# A minibinder on the strands of a MORN repeat protein

The starting design is a helical minibinder of 63 residues. It lays its first helix, its fourth helix and the loop leading into the fourth against the strands and loops of the target, a MORN repeat variant from Hymenobacter sp. DG25B.

Target sequence: MYPLFVCIGLLGSCATLHGQQPAASKPAPNRFDTKGERKGKWQEYFDAHNTQLASQGRYRHGHPIGRWRYYGPQTGLERVERYHWLQPGVLTLTYYHPSGTIAKQGRARIASEPDGIHFYWYGIWRIYNPAGEPIQEEEYVVGKLFSRKAIKKVRK

Starting design: MSEKLKSIIEALKQEGYYINEIIDNSKNEKEILKKIKKRLESNPYFSHIEKELLKEVEELLKE

Predicted structure:
């Protein structure tokens, strides 16, 4: 018996005609649920022909989940937002140097309250040089820089 | 200005937007909101944070 697996094989099975058949094993991206909320994988592009990926990630019930990746139009990965399922409204933000190494990383909070949307950095943020070595820590309290401390290199 | 607009402005500043010019050159809250909307829609680096802020701006503009 092969109930759901057969659906995959039956749709575009037959080695697809001349590459005209899309892959049927995965749902198409950019979908909505029955309530009109975004769900599943989402991809956004800089251009109308969908050749220059700008961002991608996943939604559940209209909320971002997991890692969201953002790209520059002429650069690679520039930013990652990592959403934490155990801590709603908390995310880890990672920014990258043009070389691809981490430039800075830390925590942020986004929350919708009766008085509006609040978004701010908090806790310890680490700053890195292009070689990937941590060079500075900054502490944020409700989005305000509270302190800054250089990190001494640990040589060899 | 309203608490919701204040929170939007603070969030935008955290994302690195320069908002003081918009505030200084605007006659009222609705004009501020319209300029913020335009700034967000012109950002080629449209993150999820900006999407949430744009939703709030659009809700406020329905007045």
């Amino acid at each position: 018996m092969y109930p759901l697996f057969v659906c995959i094989g039956l749709l575009g099975s037959c080695a697809t005609l001349h590459g005209q058949q899309p892959a049927a094993s995965k749902p198409a991206p950019n979908r909505f649920d029955t309530k009109g909320e975004r769900k599943g994988k989402w991809q956004e592009y800089f251009d109308a022909h969908n050749t220059q990926l700008a961002s991608q990630g996943r939604y559940r019930h209209g909320h971002p989940i997991g890692r969201w990746r953002y790209y520059g139009p002429q650069t690679g990965l520039e930013r990652v937002e990592r959403y934490h399922w155990l801590q709603p409204g908390v995310l880890t933000l990672t920014y990258y140097h043009p070389s691809g190494t981490i430039a800075k990383q830390g925590r942020a909070r986004i929350a919708s309250e009766p008085d509006g949307i609040h978004f701010y950095w908090y806790g310890i943020w680490r700053i890195y040089n292009p070689a990937g070595e941590p060079i500075q820590e900054e502490e944020y309290v409700v989005g305000k820089l509270f302190s800054r401390k250089a990190i001494k290199k640990v040589r060899k | 200005m309203s608490e919701k607009l204040k929170s939007i402005i603070e969030a935008l500043k955290q994302e690195g937007y320069y908002i003081n010019e918009i505030i200084d050159n605007s006659k009222n809250e609705k004009e501020i909101l319209k300029k913020i909307k335009k700034r967000l829609e012109s950002n080629p680096y449209f993150s999820h944070i900006e999407k949430e802020l744009l939703k709030e701006v659009e809700e406020l503009l329905k007045e």

All structures and binding effects here are computed predictions, not measurements. Each trial mutates the best design so far, and only improvements are carried forward. Mutations always refer to the binder.

## The two contact helices

Binder E3, early in helix 1, sits near the like charge of target D115. Is E3D tolerated without loss of affinity? Yes, predicted affinity is about unchanged, and E3 stays. The aspartate only grazes D115, and keeping the negative charge probably leaves the electrostatics similar.

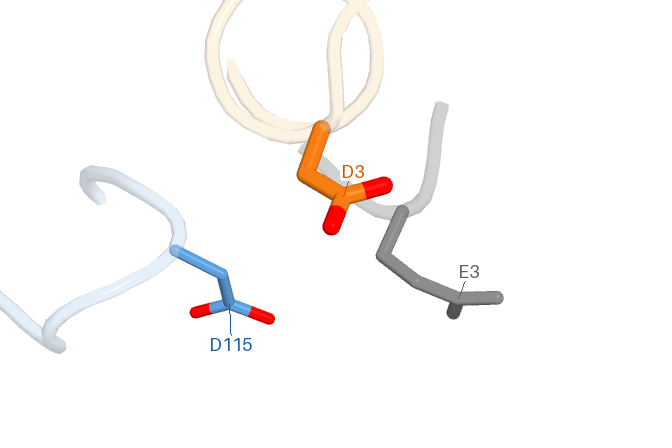
E3D beside target D115, with the old side chain gray, the new one orange and target residues blue. Throughout, dashed lines are the polar contacts of just the one model drawn; the text goes by what most predictions agree on, which may be fewer bonds.

In helix 4, binder E52 rests against target I110. Does E52N retain, exceed or fall short of the starting design's binding? It falls far short in the prediction. No reliable pose emerges; perhaps asparagine is too short to cover I110.

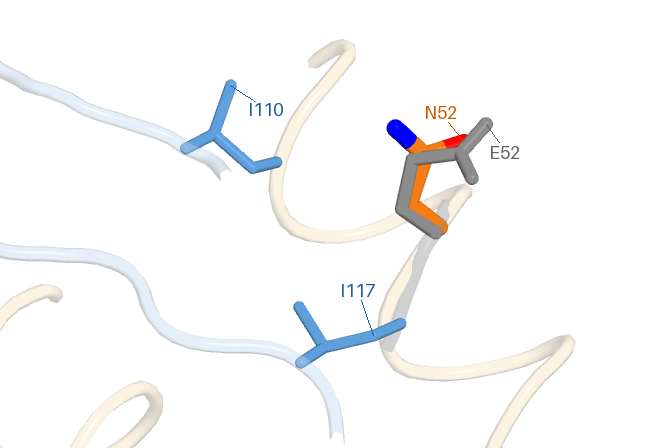
E52N with target I110 and I117.

Binder Q14 lies against target F119, Y120 and W121 and hydrogen-bonds to the W121 backbone. Would Q14L bind any differently? Yes, far more weakly, as modelled. Its placement becomes uncertain, plausibly because a leucine side chain cannot make that hydrogen bond.

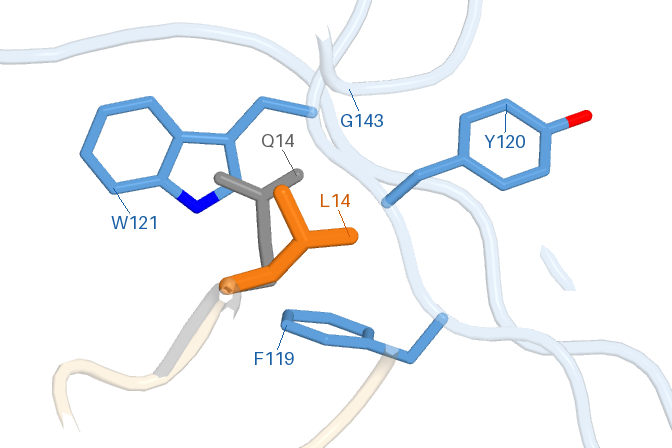
Q14L with target F119, Y120, W121 and G143.

Return to binder E52, on target I110. Is the charge reversal E52K tolerated? No, much of the predicted affinity is lost, along with any dependable pose. Lysine has length to spare, so glutamate's charge or shape may matter, though its contact with I110 does not show why.

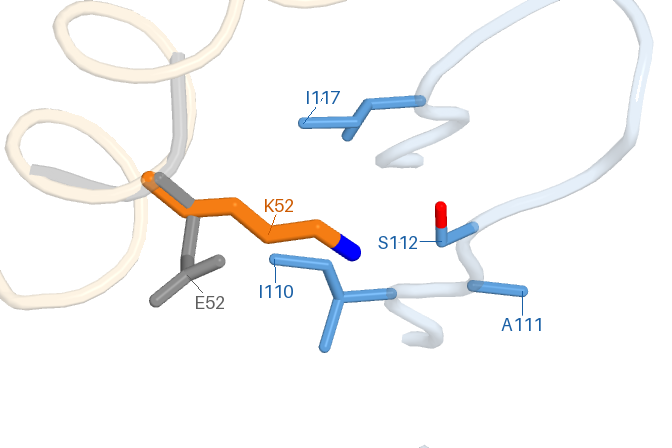
E52K with target I110, A111, S112 and I117.

## The loop and the start of helix 4

Binder S47 sits against target Y70. Does S47E match, beat or trail the starting design? Its computed binding trails by a wide margin. The complex has no clear arrangement, and a long, charged side chain may simply not fit where serine does.

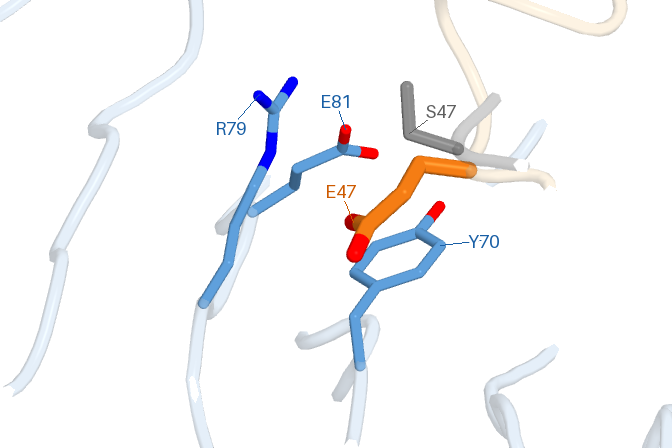
S47E with target Y70, R79 and E81.

Binder P44 touches target F46, while binder H48 meets target Y59 and P64 and hydrogen-bonds through its backbone to target Y70. Would P44Y with H48Y change binding? Yes, it is predicted to be far weaker. With no trustworthy pose and two mutations at once, neither can take the blame alone.

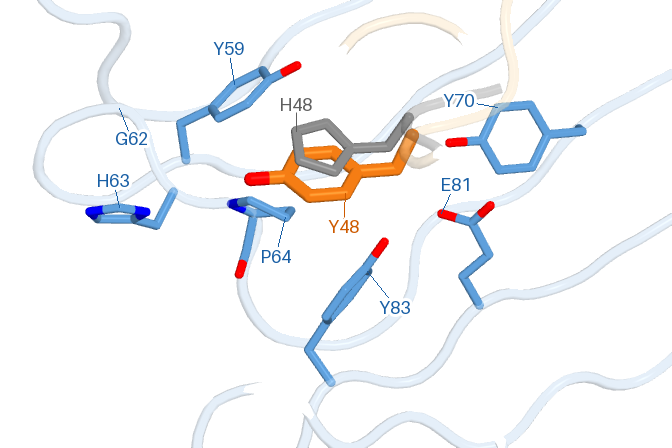
H48Y with target Y59, G62, H63, P64, Y70, E81 and Y83.

## Around target D115 and F46

Binder E3 still faces the negative charge of target D115. Is E3K tolerated? Yes, and predicted affinity even improves, making this the best design so far. The lysine lies against D115, and replacing repulsion with a complementary charge is the likely gain, something aspartate could not offer.

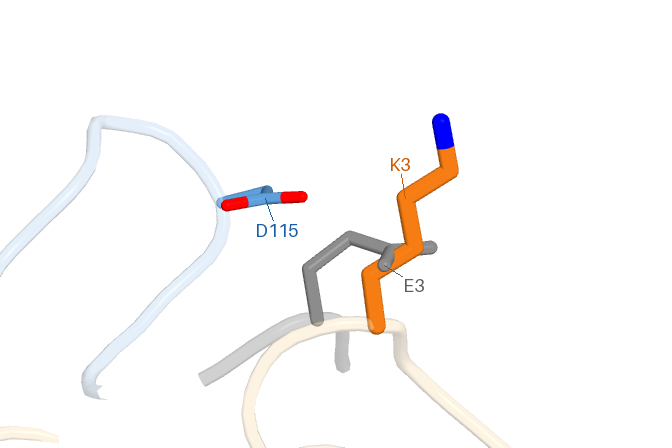
E3K with target D115.

In this design binder P44 has no steady contact, and binder Y45 leans on target F46. Does P44Y with Y45H retain, exceed or fall short of its binding? The pair exceeds it in the prediction, and both are carried forward with E3K.

Binder Y44 now covers F46, while binder H45 contacts target E44, F46, A54, S55 and Y70 and hydrogen-bonds to S55. The two rings may suit this partly aromatic, partly polar patch, but their contributions cannot be separated.

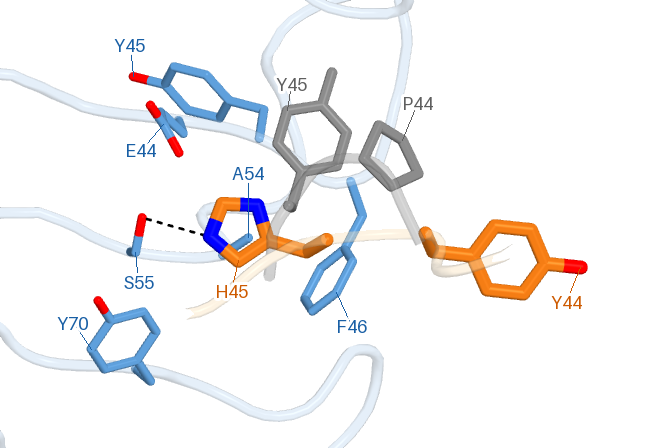
P44Y and Y45H with target E44, Y45, F46, A54, S55 and Y70.

## Target F119 and its surroundings

Binder A11 only brushes target F119. Would A11V bind any differently? Yes, modelled binding is far weaker. No pose can be trusted, which suggests that a light contact need not mean room for a branched side chain.

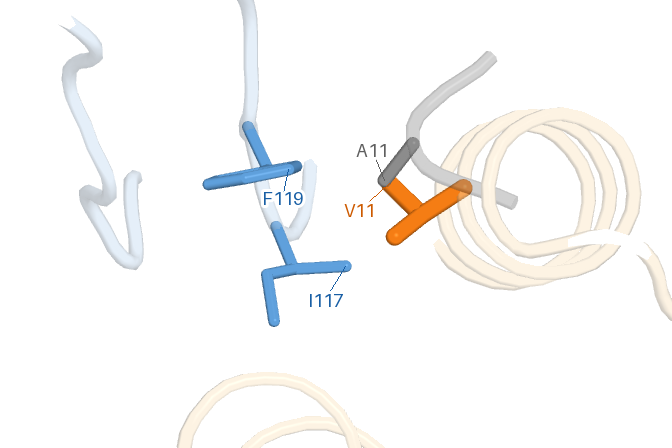
A11V with target I117 and F119.

Binder E15 forms a salt bridge with target R79 and lies on target F119. Can it become arginine, E15R, without loss of affinity? Yes, predicted affinity is about the same, so E15 stays. The arginine keeps F119 and pairs with target E81, perhaps offsetting its nearness to positive R79. The pose also shifts, trading contacts elsewhere.

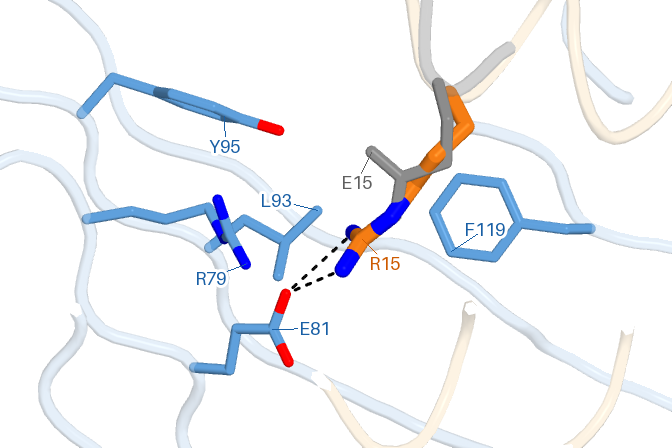
E15R with target R79, E81, L93, Y95 and F119.

Binder S7 touches target G116 and hydrogen-bonds to the target's I117 backbone. Binder H48 nestles among target Y59, P64, W68 and Y83 and hydrogen-bonds to target Y70. Does S7D with H48Y match, beat or trail the best design so far? It trails far behind in predicted binding, with no settled pose. H48Y has now appeared in two poor pairs, which casts suspicion on it without isolating it.

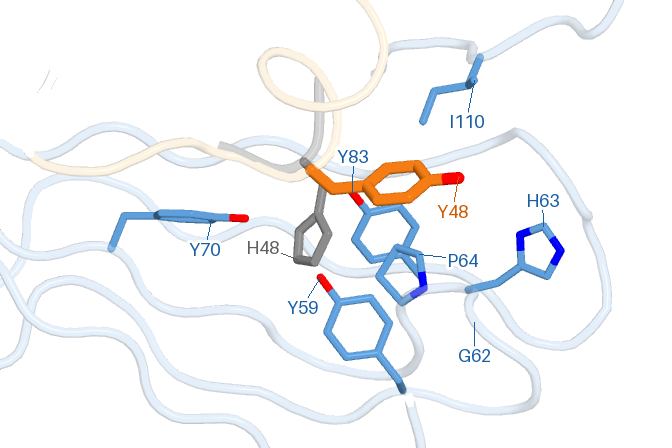
H48Y with target Y59, G62, H63, P64, Y70, Y83 and I110.

Binder I49 contacts target I110 and F119. Would I49F alter binding? Yes, it is expected to be far weaker. The binder cannot be placed reliably, possibly because a rigid ring overfills this hydrophobic site.

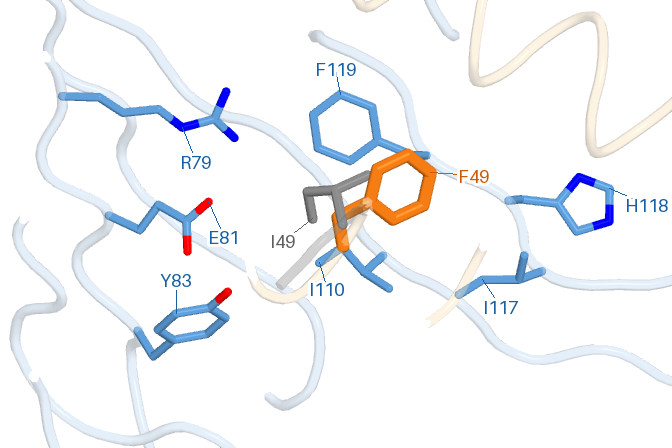
I49F with target R79, E81, Y83, I110, I117, H118 and F119.

Consider binder E15 again, between target R79 and F119. Is the shorter acid of E15D tolerated? Yes, with computed affinity essentially unchanged, and E15 again stays. Aspartate keeps both interactions, which probably explains the tie, although binder H45 loses its contacts with target E44 and S55.

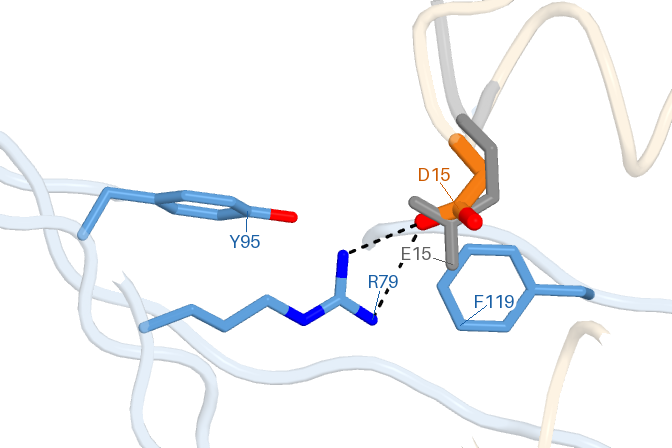
E15D with target R79, Y95 and F119.

Back at binder A11 and its light touch on target F119, does A11L retain, exceed or fall short of the current binding? It falls far short in the prediction and yields no convincing pose. As with valine, crowding is the likely cause.

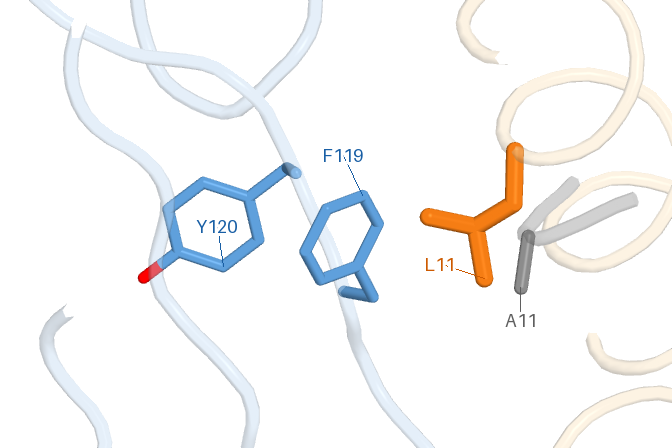
A11L with target F119 and Y120.

## Across the strands, from target Y70 to W121

Binder S47 still rests on target Y70. Would S47P make any difference? Yes, predicted binding is far weaker. Proline keeps Y70 and adds target R79, which also gains a salt bridge from binder E50, while binder H45 leaves target E44 and S55. These contacts do not explain the drop; proline may strain the loop's backbone.

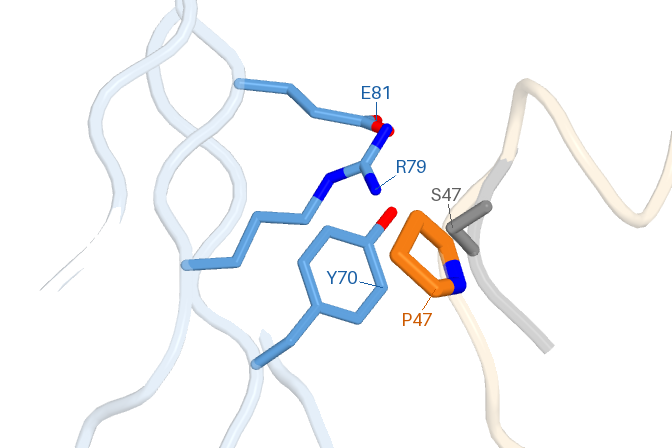
S47P with target Y70, R79 and E81.

Binder I49 spans target I110 and F119. Is trimming it with I49A tolerated? No, modelled affinity drops sharply. Alanine reaches only F119, and the pose shifts. Taken with phenylalanine, this suggests a site that needs about the bulk of isoleucine.

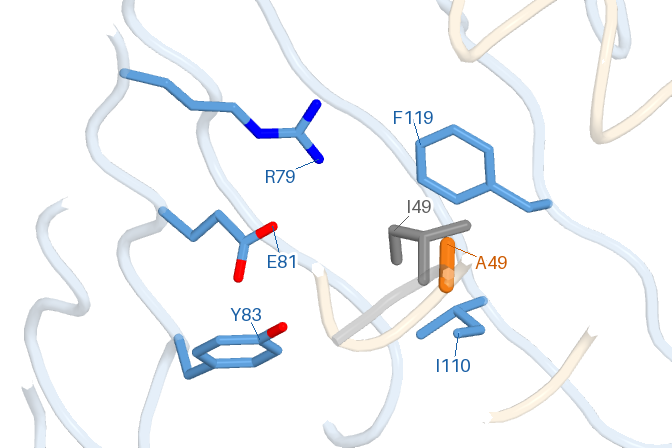
I49A with target R79, E81, Y83, I110 and F119.

Binder Q14 lies along target F119, Y120 and W121, bonded to the W121 backbone. Does Q14H match, beat or trail the best design so far? Its predicted binding trails badly. Histidine keeps the aromatic neighbours but bonds to the backbone of target G143 instead, and binder E15 ends up near the like charge of target E81. Since leucine cannot make the W121 bond either, that bond may be what counts.

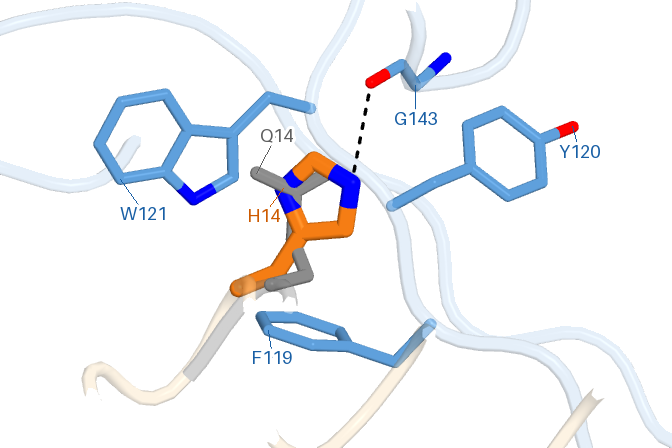
Q14H with target F119, Y120, W121 and G143.

## The end of helix 4 and the contact face

Binder E59 has no steady contact with the target. Would E59K bind any differently? Yes, more strongly in the prediction, and the mutation is kept. Lysine makes no steady contact either, so contacts do not explain the gain. Longer-range electrostatics or an effect on the helix is possible.

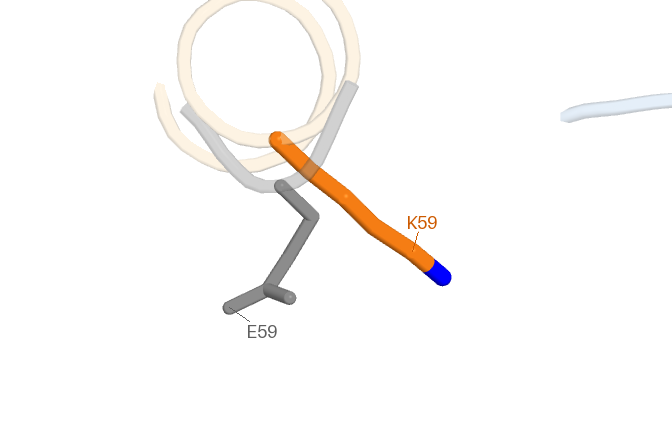
E59K, with no target residue close enough to be drawn.

Binder A11 now sits against target F119, and binder S47 against target Y70. Is A11F with S47E tolerated? No, the predicted loss of affinity is large, and the pose is unresolved. Either could be responsible, since S47E alone and larger residues at position 11 fared poorly earlier.

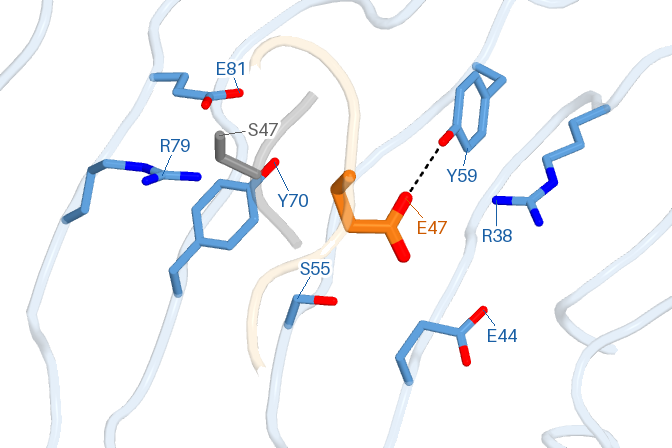
S47E with target R38, E44, S55, Y59, Y70, R79 and E81.

## The whole interface

The best design overall carries E3K, P44Y, Y45H and E59K. It is predicted to bind far better than the starting design, with a confidently modelled interface.

Final design: MSKKLKSIIEALKQEGYYINEIIDNSKNEKEILKKIKKRLESNYHFSHIEKELLKEVEKLLKE

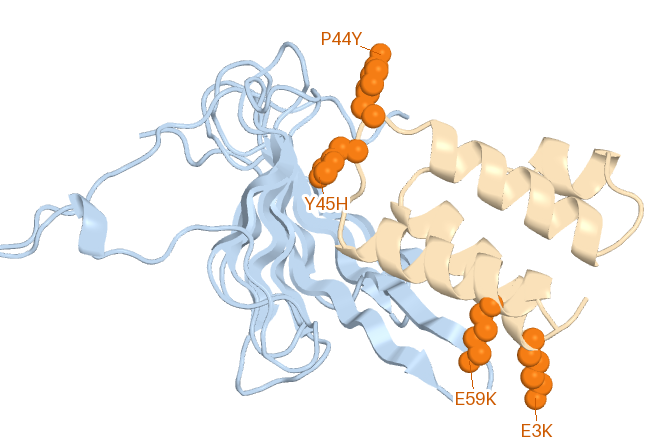
The final complex, with the target pale blue, the binder pale orange and the side chains changed by E3K, P44Y, Y45H and E59K as orange spheres.

What does this target want from a binder? Around target F119, the predictions favor a small alanine at binder position 11, a glutamine at 14 that bonds to the target's W121 backbone, and an isoleucine at 49 that also reaches target I110. They favor keeping binder S47 against target Y70 and binder E52 against I110. Binder S7 and H48 supply hydrogen bonds and seem worth preserving, though neither was changed alone. Position 15 is more permissive, accepting glutamate, aspartate or arginine, each with a salt-bridge partner.

Elsewhere, the predictions favor lysine over an acid at binder position 3, beside target D115, the binder pair Y44 and H45 over target F46 and S55, and lysine at binder position 59. They argue against added bulk at binder position 11, leucine or histidine at 14, glutamate or proline at 47, a much larger or smaller residue at 49, and asparagine or lysine at 52.